# Pairing a minibinder with a strand of molybdopterin synthase

An exposed β-strand poses an awkward chemical problem. Its backbone is already content to hydrogen-bond with water, so a partner has to replace that water while accommodating the oily and charged side chains nearby. That was the problem facing a 70-residue minibinder against the catalytic subunit of molybdopterin synthase from Pentapetalae. All structures and binding outcomes here were predicted by computer rather than measured.

The target: MNSEDKTLVEIVDENKQIELAKYINYVSAPQAGAIATFSGTTRDTFEGKTVVELRYEAYVPMAIRNLKSICSSARSSWDLHSIAVAHRVGLVPVGETSVFISVSATHRADALDACKFLIDEL

The starting binder: MSPRERLARRIRRVLAQVDAEAAFERLAPIVGIGRRIRLDGGTAYGFLKPQSDDDIRATQAVIDQILAEQ

Folding the sequences together gives this model.
């Protein structure tokens, strides 16, 4: 399960919205002075066309492995405390969150830079 | 250009040449998460980026196979 660092990776079931506070609370700690977050939401347009429906499919063991690999890469580059990544599957309505990232670190530069890296790798 | 960037460009080119839905079904399991965006004029596809060299090689192999089937 958790082998060395405080990292949470979850695939959120189709009929559930991502509970953002859960992931922010997970990474909170007295020794971490910064939390950076990103919420990826469904826009009403894509490449100039109207979005009718956005749907994700997950192959859960592979999804978890790859998301954990991205988190491990972030830890190799920045001094981080905790990481949480949640990815929703199924239908994600316009305006709702499909992916949420929360990263804590002692200093804000590490948290912000790692959060951006995590978004860019997804 | 990095291997991941080269792969991304290749995926876009291949999806324009083949049955994109069929290609999506074969590629998404490799990386674990795939996305379909149904638009008012078609469907766009996306994938979680492959992270390991093994996943990159597997993705490339599937693309080569799809192209050979044309």
């Amino acid at each position: 399960m958790n082998s060395e660092d405080k990292t949470l990776v979850e695939i959120v079931d189709e009929n559930k919205q991502i509970e953002l506070a859960k992931y922010i609370n997970y990474v909170s700690a007295p020794q971490a002075g910064a939390i950076a977050t990103f919420s990826g939401t469904t826009r009403d347009t894509f490449e100039g066309k109207t979005v009718v429906e956005l749907r994700y499919e997950a192959y859960v063991p592979m999804a978890i492995r790859n998301l954990k690999s991205i988190c491990s890469s972030a830890r190799s580059s920045w001094d981080l405390h905790s990481i949480a990544v949640a990815h929703r599957v199924g239908l994600v309505p316009v305006g709702e969150t499909s992916v949420f990232i929360s990263v804590s670190a002692t200093h804000r530069a590490d948290a912000l830079d790692a959060c951006k890296f995590l978004i860019d790798e997804l | 250009m990095s291997p991941r960037e080269r792969l991304a460009r290749r995926i876009r080119r291949v999806l324009a040449q083949v049955d994109a839905e069929a290609a999506f079904e074969r590629l998404a399991p490799i990386v674990g998460i795939g996305r379909r965006i149904r638009l008012d004029g078609g469907t766009a596809y996306g994938f979680l980026k492959p992270q390991s060299d093994d996943d990159i090689r597997a993705t490339q192999a599937v693309i080569d196979q799809i192209l050979a089937e044309q």

The binder laid its first strand, residues 33 to 39, alongside the target strand running from V52 to A58. Its second helix sat near target Y59, and a later loop reached the target helix around N66. Each variant was built on and compared with the working design, meaning the best one so far, initially the starting binder.

## The paired strands and their flanks

R35->E + I37->W made predicted binding weaker. Binder position 35 kept touching target Y56 but let go of L54, and binder I33 lost target Y56. The tryptophan still lay against target F46, V51 and L54, as isoleucine had. With both substitutions made together, neither could be singled out.

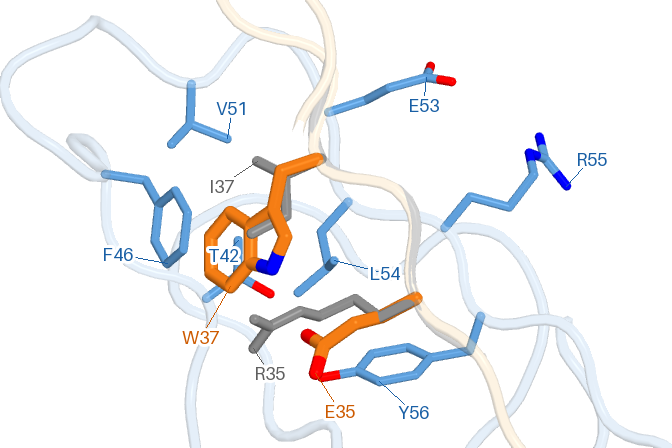
Binder I37->W + R35->E near target F46, V51, L54 and Y56, with old side chains in gray, new ones in orange and target residues in blue. Throughout, dashed lines are the polar contacts of just the one model drawn; the description keeps to bonds found in a majority of the models.

I30->V + L39->E gave a binder predicted to be about on par with the working design, which stayed unchanged. Position 30 only grazed the target either way. Binder L39 had rested on target F46, K49 and V51, whereas glutamate kept just K49, and binder Q51 gained a hydrogen bond to target S73. That bond, or having an acid beside a lysine, may have offset the lost packing.

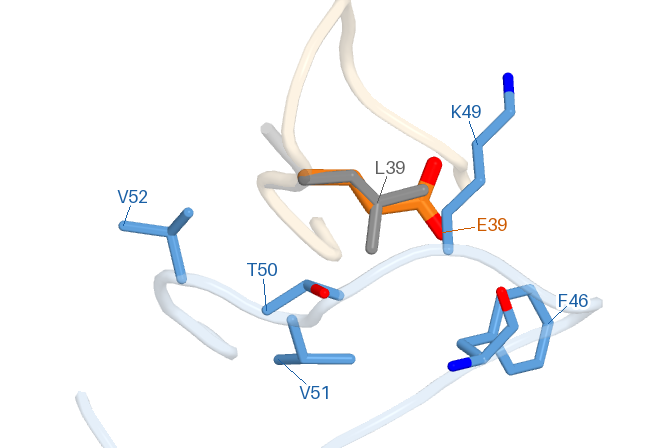
Binder L39->E beside target F46, K49 and V51.

I33->S + A44->E was worth a look, because it severely impaired modelled binding. Binder I33 had nestled among target Y56, A58, A63 and H87, while the small, polar serine reached only A58. The new glutamate still touched target F46 but sat near the like charge of target E47, and binder L48 lost target L67. Lost packing and repulsion could both have contributed.

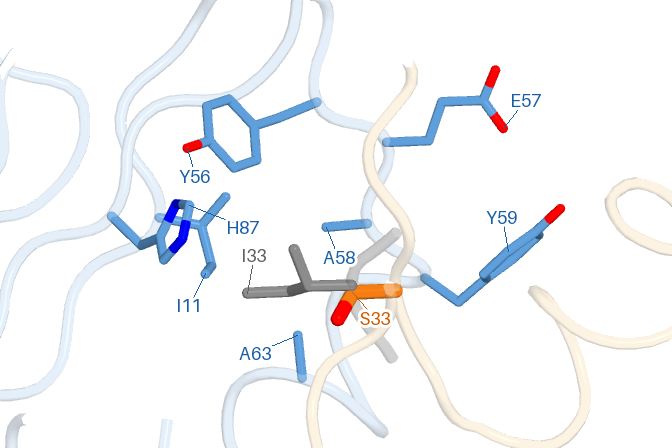
Binder I33->S among target Y56, A58, A63 and H87.

R38->K was expected to leave binding about as it was, and was not carried forward. Lysine preserved the backbone hydrogen bonds and packing with target V52 and E53, giving up the salt bridge to E53. We can infer that this bridge added little, as often happens when water competes for both charges.

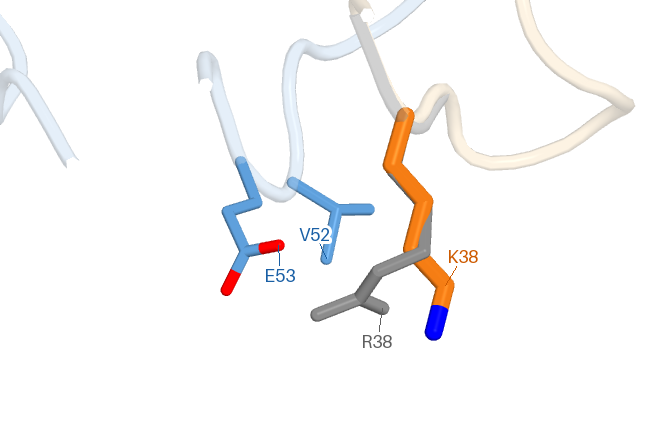
Binder R38->K alongside target V52 and E53.

## The helix-facing loops and the strand beside them

In the Q51->I variant, predicted recognition of the target was poorer than in the working design. The binder's glutamine had lain along target N66, S69 and I70 and hydrogen-bonded to the backbone of E121. Isoleucine, which has no side-chain amide, retained only I70, and binder L48 lost target L67. An oily residue seemed a poor match for this partly polar surface.

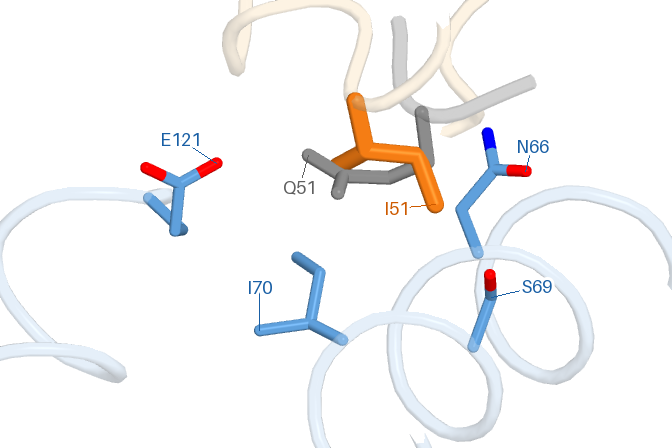
Binder Q51->I facing target N66, S69, I70 and E121.

V31->T + L39->S made computed binding weaker. Threonine kept the backbone hydrogen bond to target N66, but serine gave up leucine's packing on target F46, K49 and V51. Binder D40 gained a hydrogen bond to the backbone of target T50, while binder I33 lost target Y56. Since a variant with glutamate at 39 had been tolerated, losing leucine was not necessarily the cause.

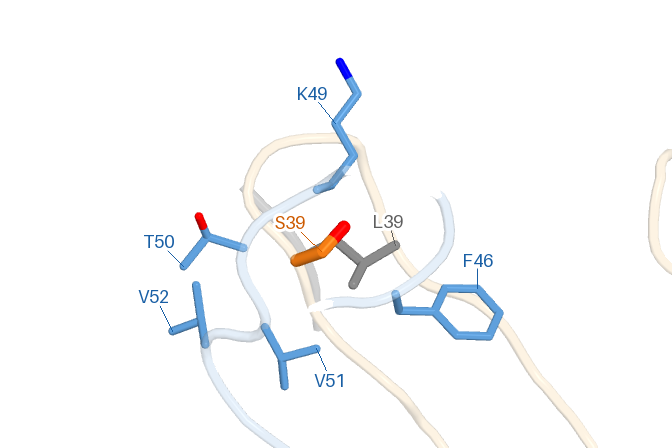
Binder L39->S near target F46, K49, T50 and V51.

I33->H produced a binder predicted to hold far more loosely than the working design. Of isoleucine's target partners, Y56, A58, A63 and H87, histidine kept only A58. Binder R35 also lost target L54, and binder L48 lost target L67. Here position 33 changed alone, suggesting that a flat, polar ring could not stand in for a branched hydrocarbon in this pocket.

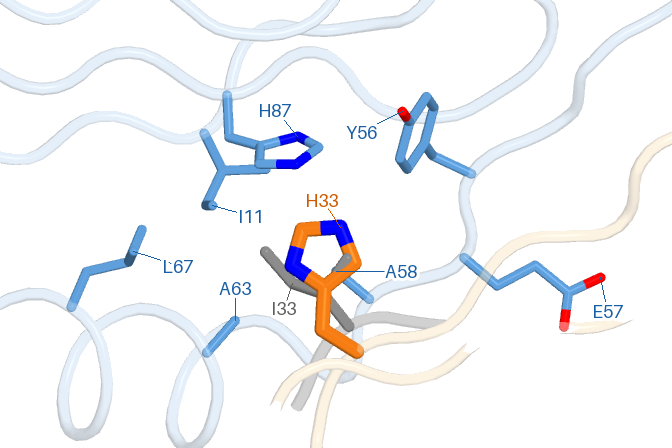
Binder I33->H among target Y56, A58, A63, L67 and H87.

I37->Q deserved a look, because it sharply impaired predicted binding. Isoleucine had covered the hydrophobic patch formed by target F46, V51 and L54. With glutamine, the binder could no longer be placed reliably, so its new contacts were unknown. A plausible reason was the cost of burying an amide against side chains that offer it no hydrogen bonds.

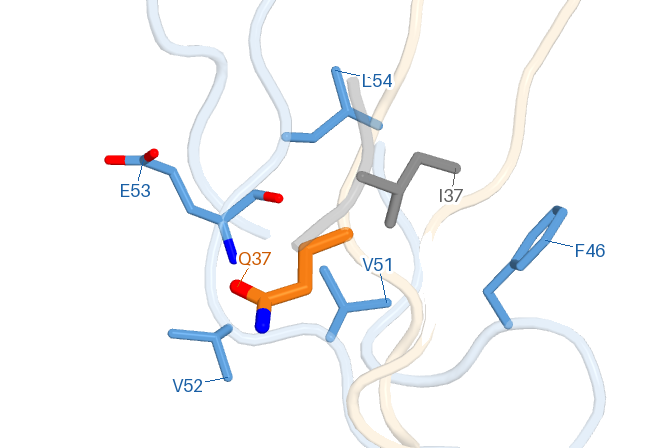
Binder I37->Q, laid onto the working design's pose, near target F46, V51 and L54.

G32->L was expected to weaken binding greatly. This glycine, in the loop entering the binder's first strand, had shared a backbone hydrogen bond with target Y59, and the leucine variant had no dependable bound arrangement. Glycine fits tight spaces and adopts backbone angles that other residues resist, and either property might have mattered here.

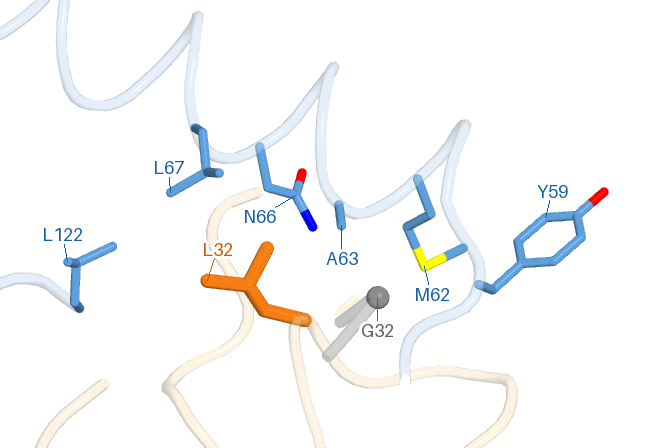
Binder G32->L near target Y59, M62, A63 and N66.

In the F24->P + R36->Q variant, modelled recognition was far poorer than in the working design. Binder F24 had only brushed target E57, while binder R36 had formed a salt bridge with it and a backbone hydrogen bond with target R55. Afterward, the binder's placement was uncertain. Proline could have disrupted the second helix, and glutamine removed a complementary charge, but the effects could not be separated.

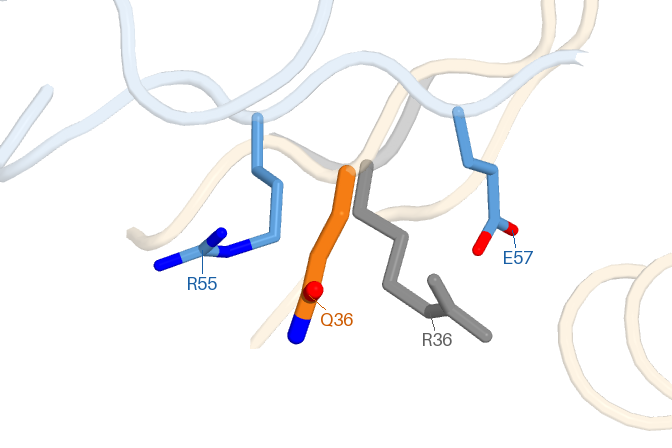
Binder R36->Q beside target R55 and E57.

Q51->L made predicted binding much weaker. Where glutamine had met target N66, S69, I70 and E121, leucine found no lasting partner. Binder I33 also lost target Y56, and binder L48 lost target L67. Isoleucine at 51 had at least held on to I70, which may explain its smaller penalty.

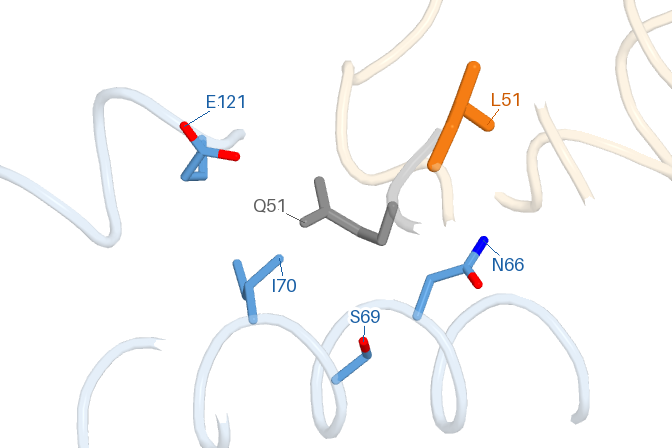
Binder Q51->L opposite target N66, S69, I70 and E121.

I37->D + Q51->D left a binder computed to be far looser than the working design. No trustworthy complex emerged to show what replaced the old contacts. One aspartate would have faced the oily patch around target F46, and the other would have approached acidic target E121. Both looked unfavorable, and each position had already been sensitive on its own.

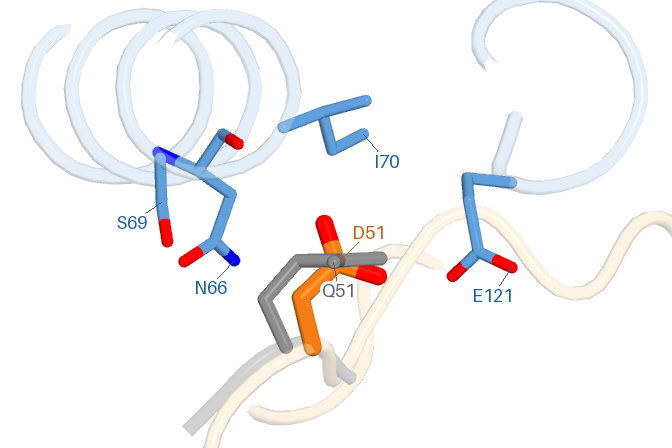
Binder Q51->D, superimposed on the working design's pose, near target N66, S69, I70 and E121.

## The second helix and the neighboring strands

A28->V was worth a look, because it improved predicted binding. Alanine, on the binder's second helix, had merely skimmed target Y59. Valine packed against target E57 and A58, and binder F24 now settled against E57 too. The extra methyl groups probably filled a gap between helix and target strand. This variant became the working design.

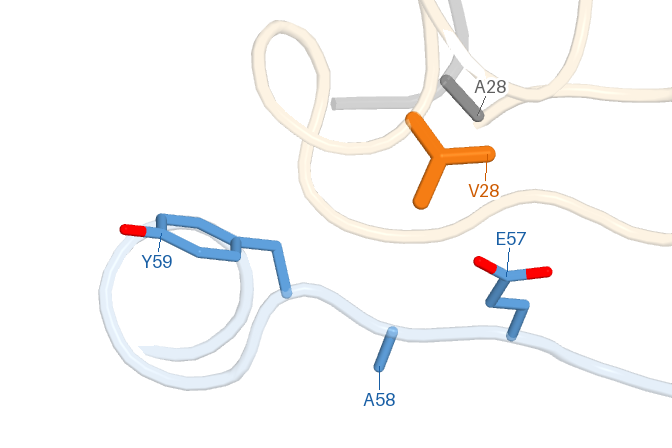
Binder A28->V beside target E57, A58 and Y59.

I33->S + A44->Y was expected to weaken binding greatly. In the working design, binder I33 now touched target Y56, A63, L67 and H87, whereas serine reached only A58. Tyrosine kept alanine's contact with target F46. Binder V28 and L48 lost target A58 and L67, respectively, although binder Q51 and D55 picked up target N66 and M62. The tyrosine's share was unknown, but the result fitted the earlier sensitivity of position 33.

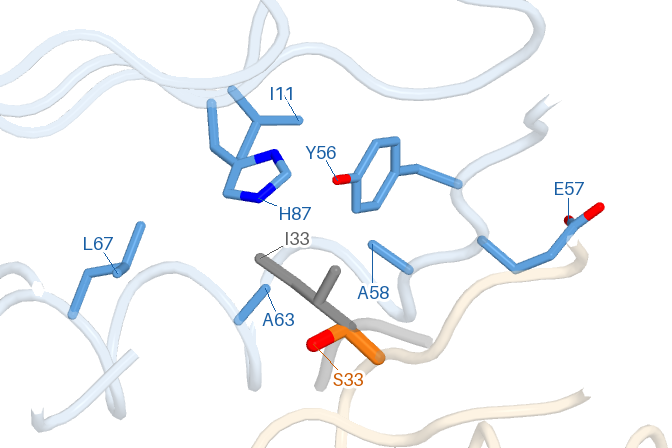
Binder I33->S among target Y56, A58, A63, L67 and H87.

In the E25->R + G34->S variant, predicted recognition was far poorer than in the working design. Neither residue at 25 held a stable target contact, and serine kept glycine's backbone hydrogen bond to target E57. However, binder R36 now approached the like charge of target R55. Binder R35 and L48 lost target L54 and L67, while binder Q51 gained target N66. Crowding at 34 might have shifted the strand, though neither substitution was tested alone.

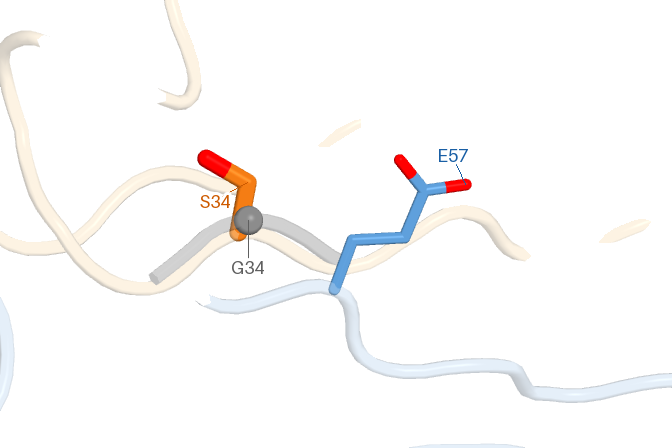
Binder G34->S next to target E57.

F24->M + D40->R made modelled binding weaker. Methionine only grazed target E57, where phenylalanine had packed, and arginine preserved the backbone hydrogen bond from binder position 40 to target T50. The missing ring could have been responsible, but so could the charge reversal near target K49.

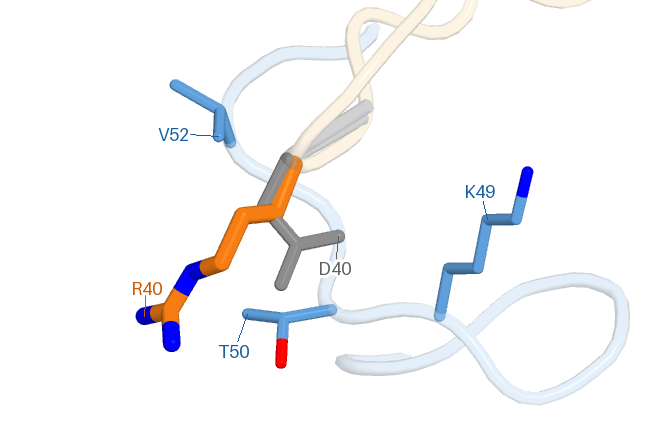
Binder D40->R near target K49, T50 and V52.

F24->L gave a binder predicted to be much looser than the working design. Yet leucine still rested on target E57, binder G41 gained a backbone hydrogen bond to target K49, and binder Q51 gained packing on target N66. The contacts did not explain this result. Perhaps the aromatic ring helped support the binder's own fold.

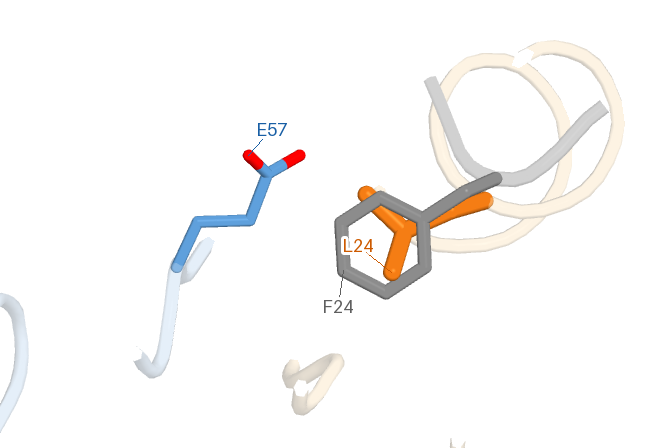
Binder F24->L beside target E57.

I30->V + V31->L merited a look, because it improved computed binding. Position 30 stayed peripheral, brushing target M62 but no longer N66, and leucine kept the backbone hydrogen bond to N66. Binder L48 and Q51 both gained packing against that same target asparagine, suggesting a closer fit along the target helix. Neither substitution had been tried alone, so the credit belonged to the pair, and both were carried forward.

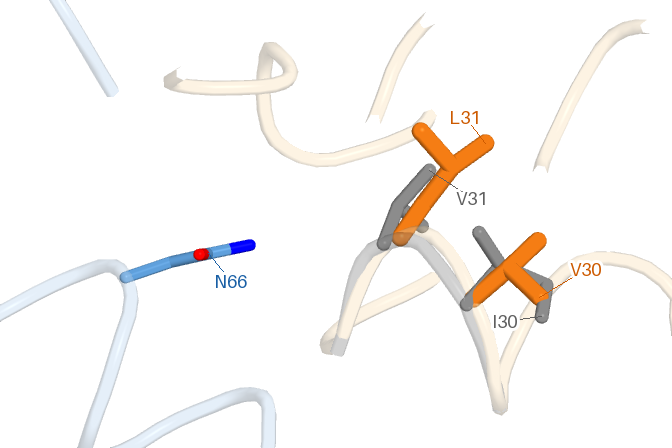
Binder V31->L + I30->V near target N66.

## The interface as a whole

The best design overall carried A28->V + I30->V + V31->L, all in the second helix, and its predicted binding was far better than that of the starting binder.

Its sequence: MSPRERLARRIRRVLAQVDAEAAFERLVPVLGIGRRIRLDGGTAYGFLKPQSDDDIRATQAVIDQILAEQ

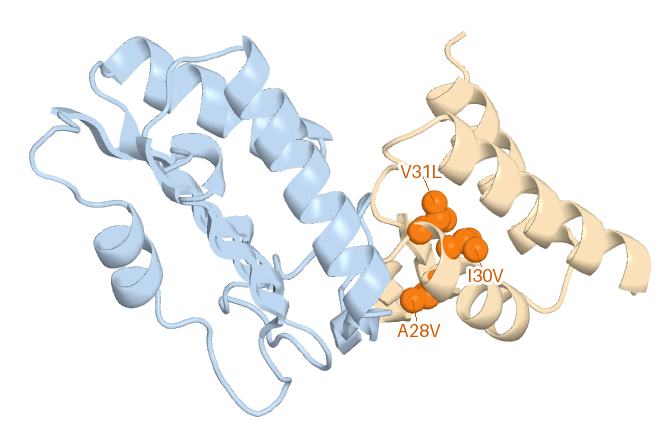
The whole final complex, with the target in pale blue, the binder in pale orange and the side chains changed by A28->V + I30->V + V31->L as orange spheres.

So what did this target want from a binder? The predictions favored a run of backbone hydrogen bonds from binder residues 32 to 40, anchored by branched hydrocarbons: I33 in the pocket of target Y56, A63 and H87, and I37 on target F46, V51 and L54. They also favored keeping the binder's glycine at 32, phenylalanine at 24 and polar glutamine at 51, with valine at 28 and the pairing of V30 with L31 along the helix.

The case for binder G34, R35 and R36 was less direct, since each changed only alongside another residue. There was more latitude at binder position 38, which accepted lysine, and at 39, which accepted glutamate in the company of V30. What the predictions argued against was a polar residue at either anchor, a bulky one at 32, an aliphatic one at 51, or the loss of the ring at 24.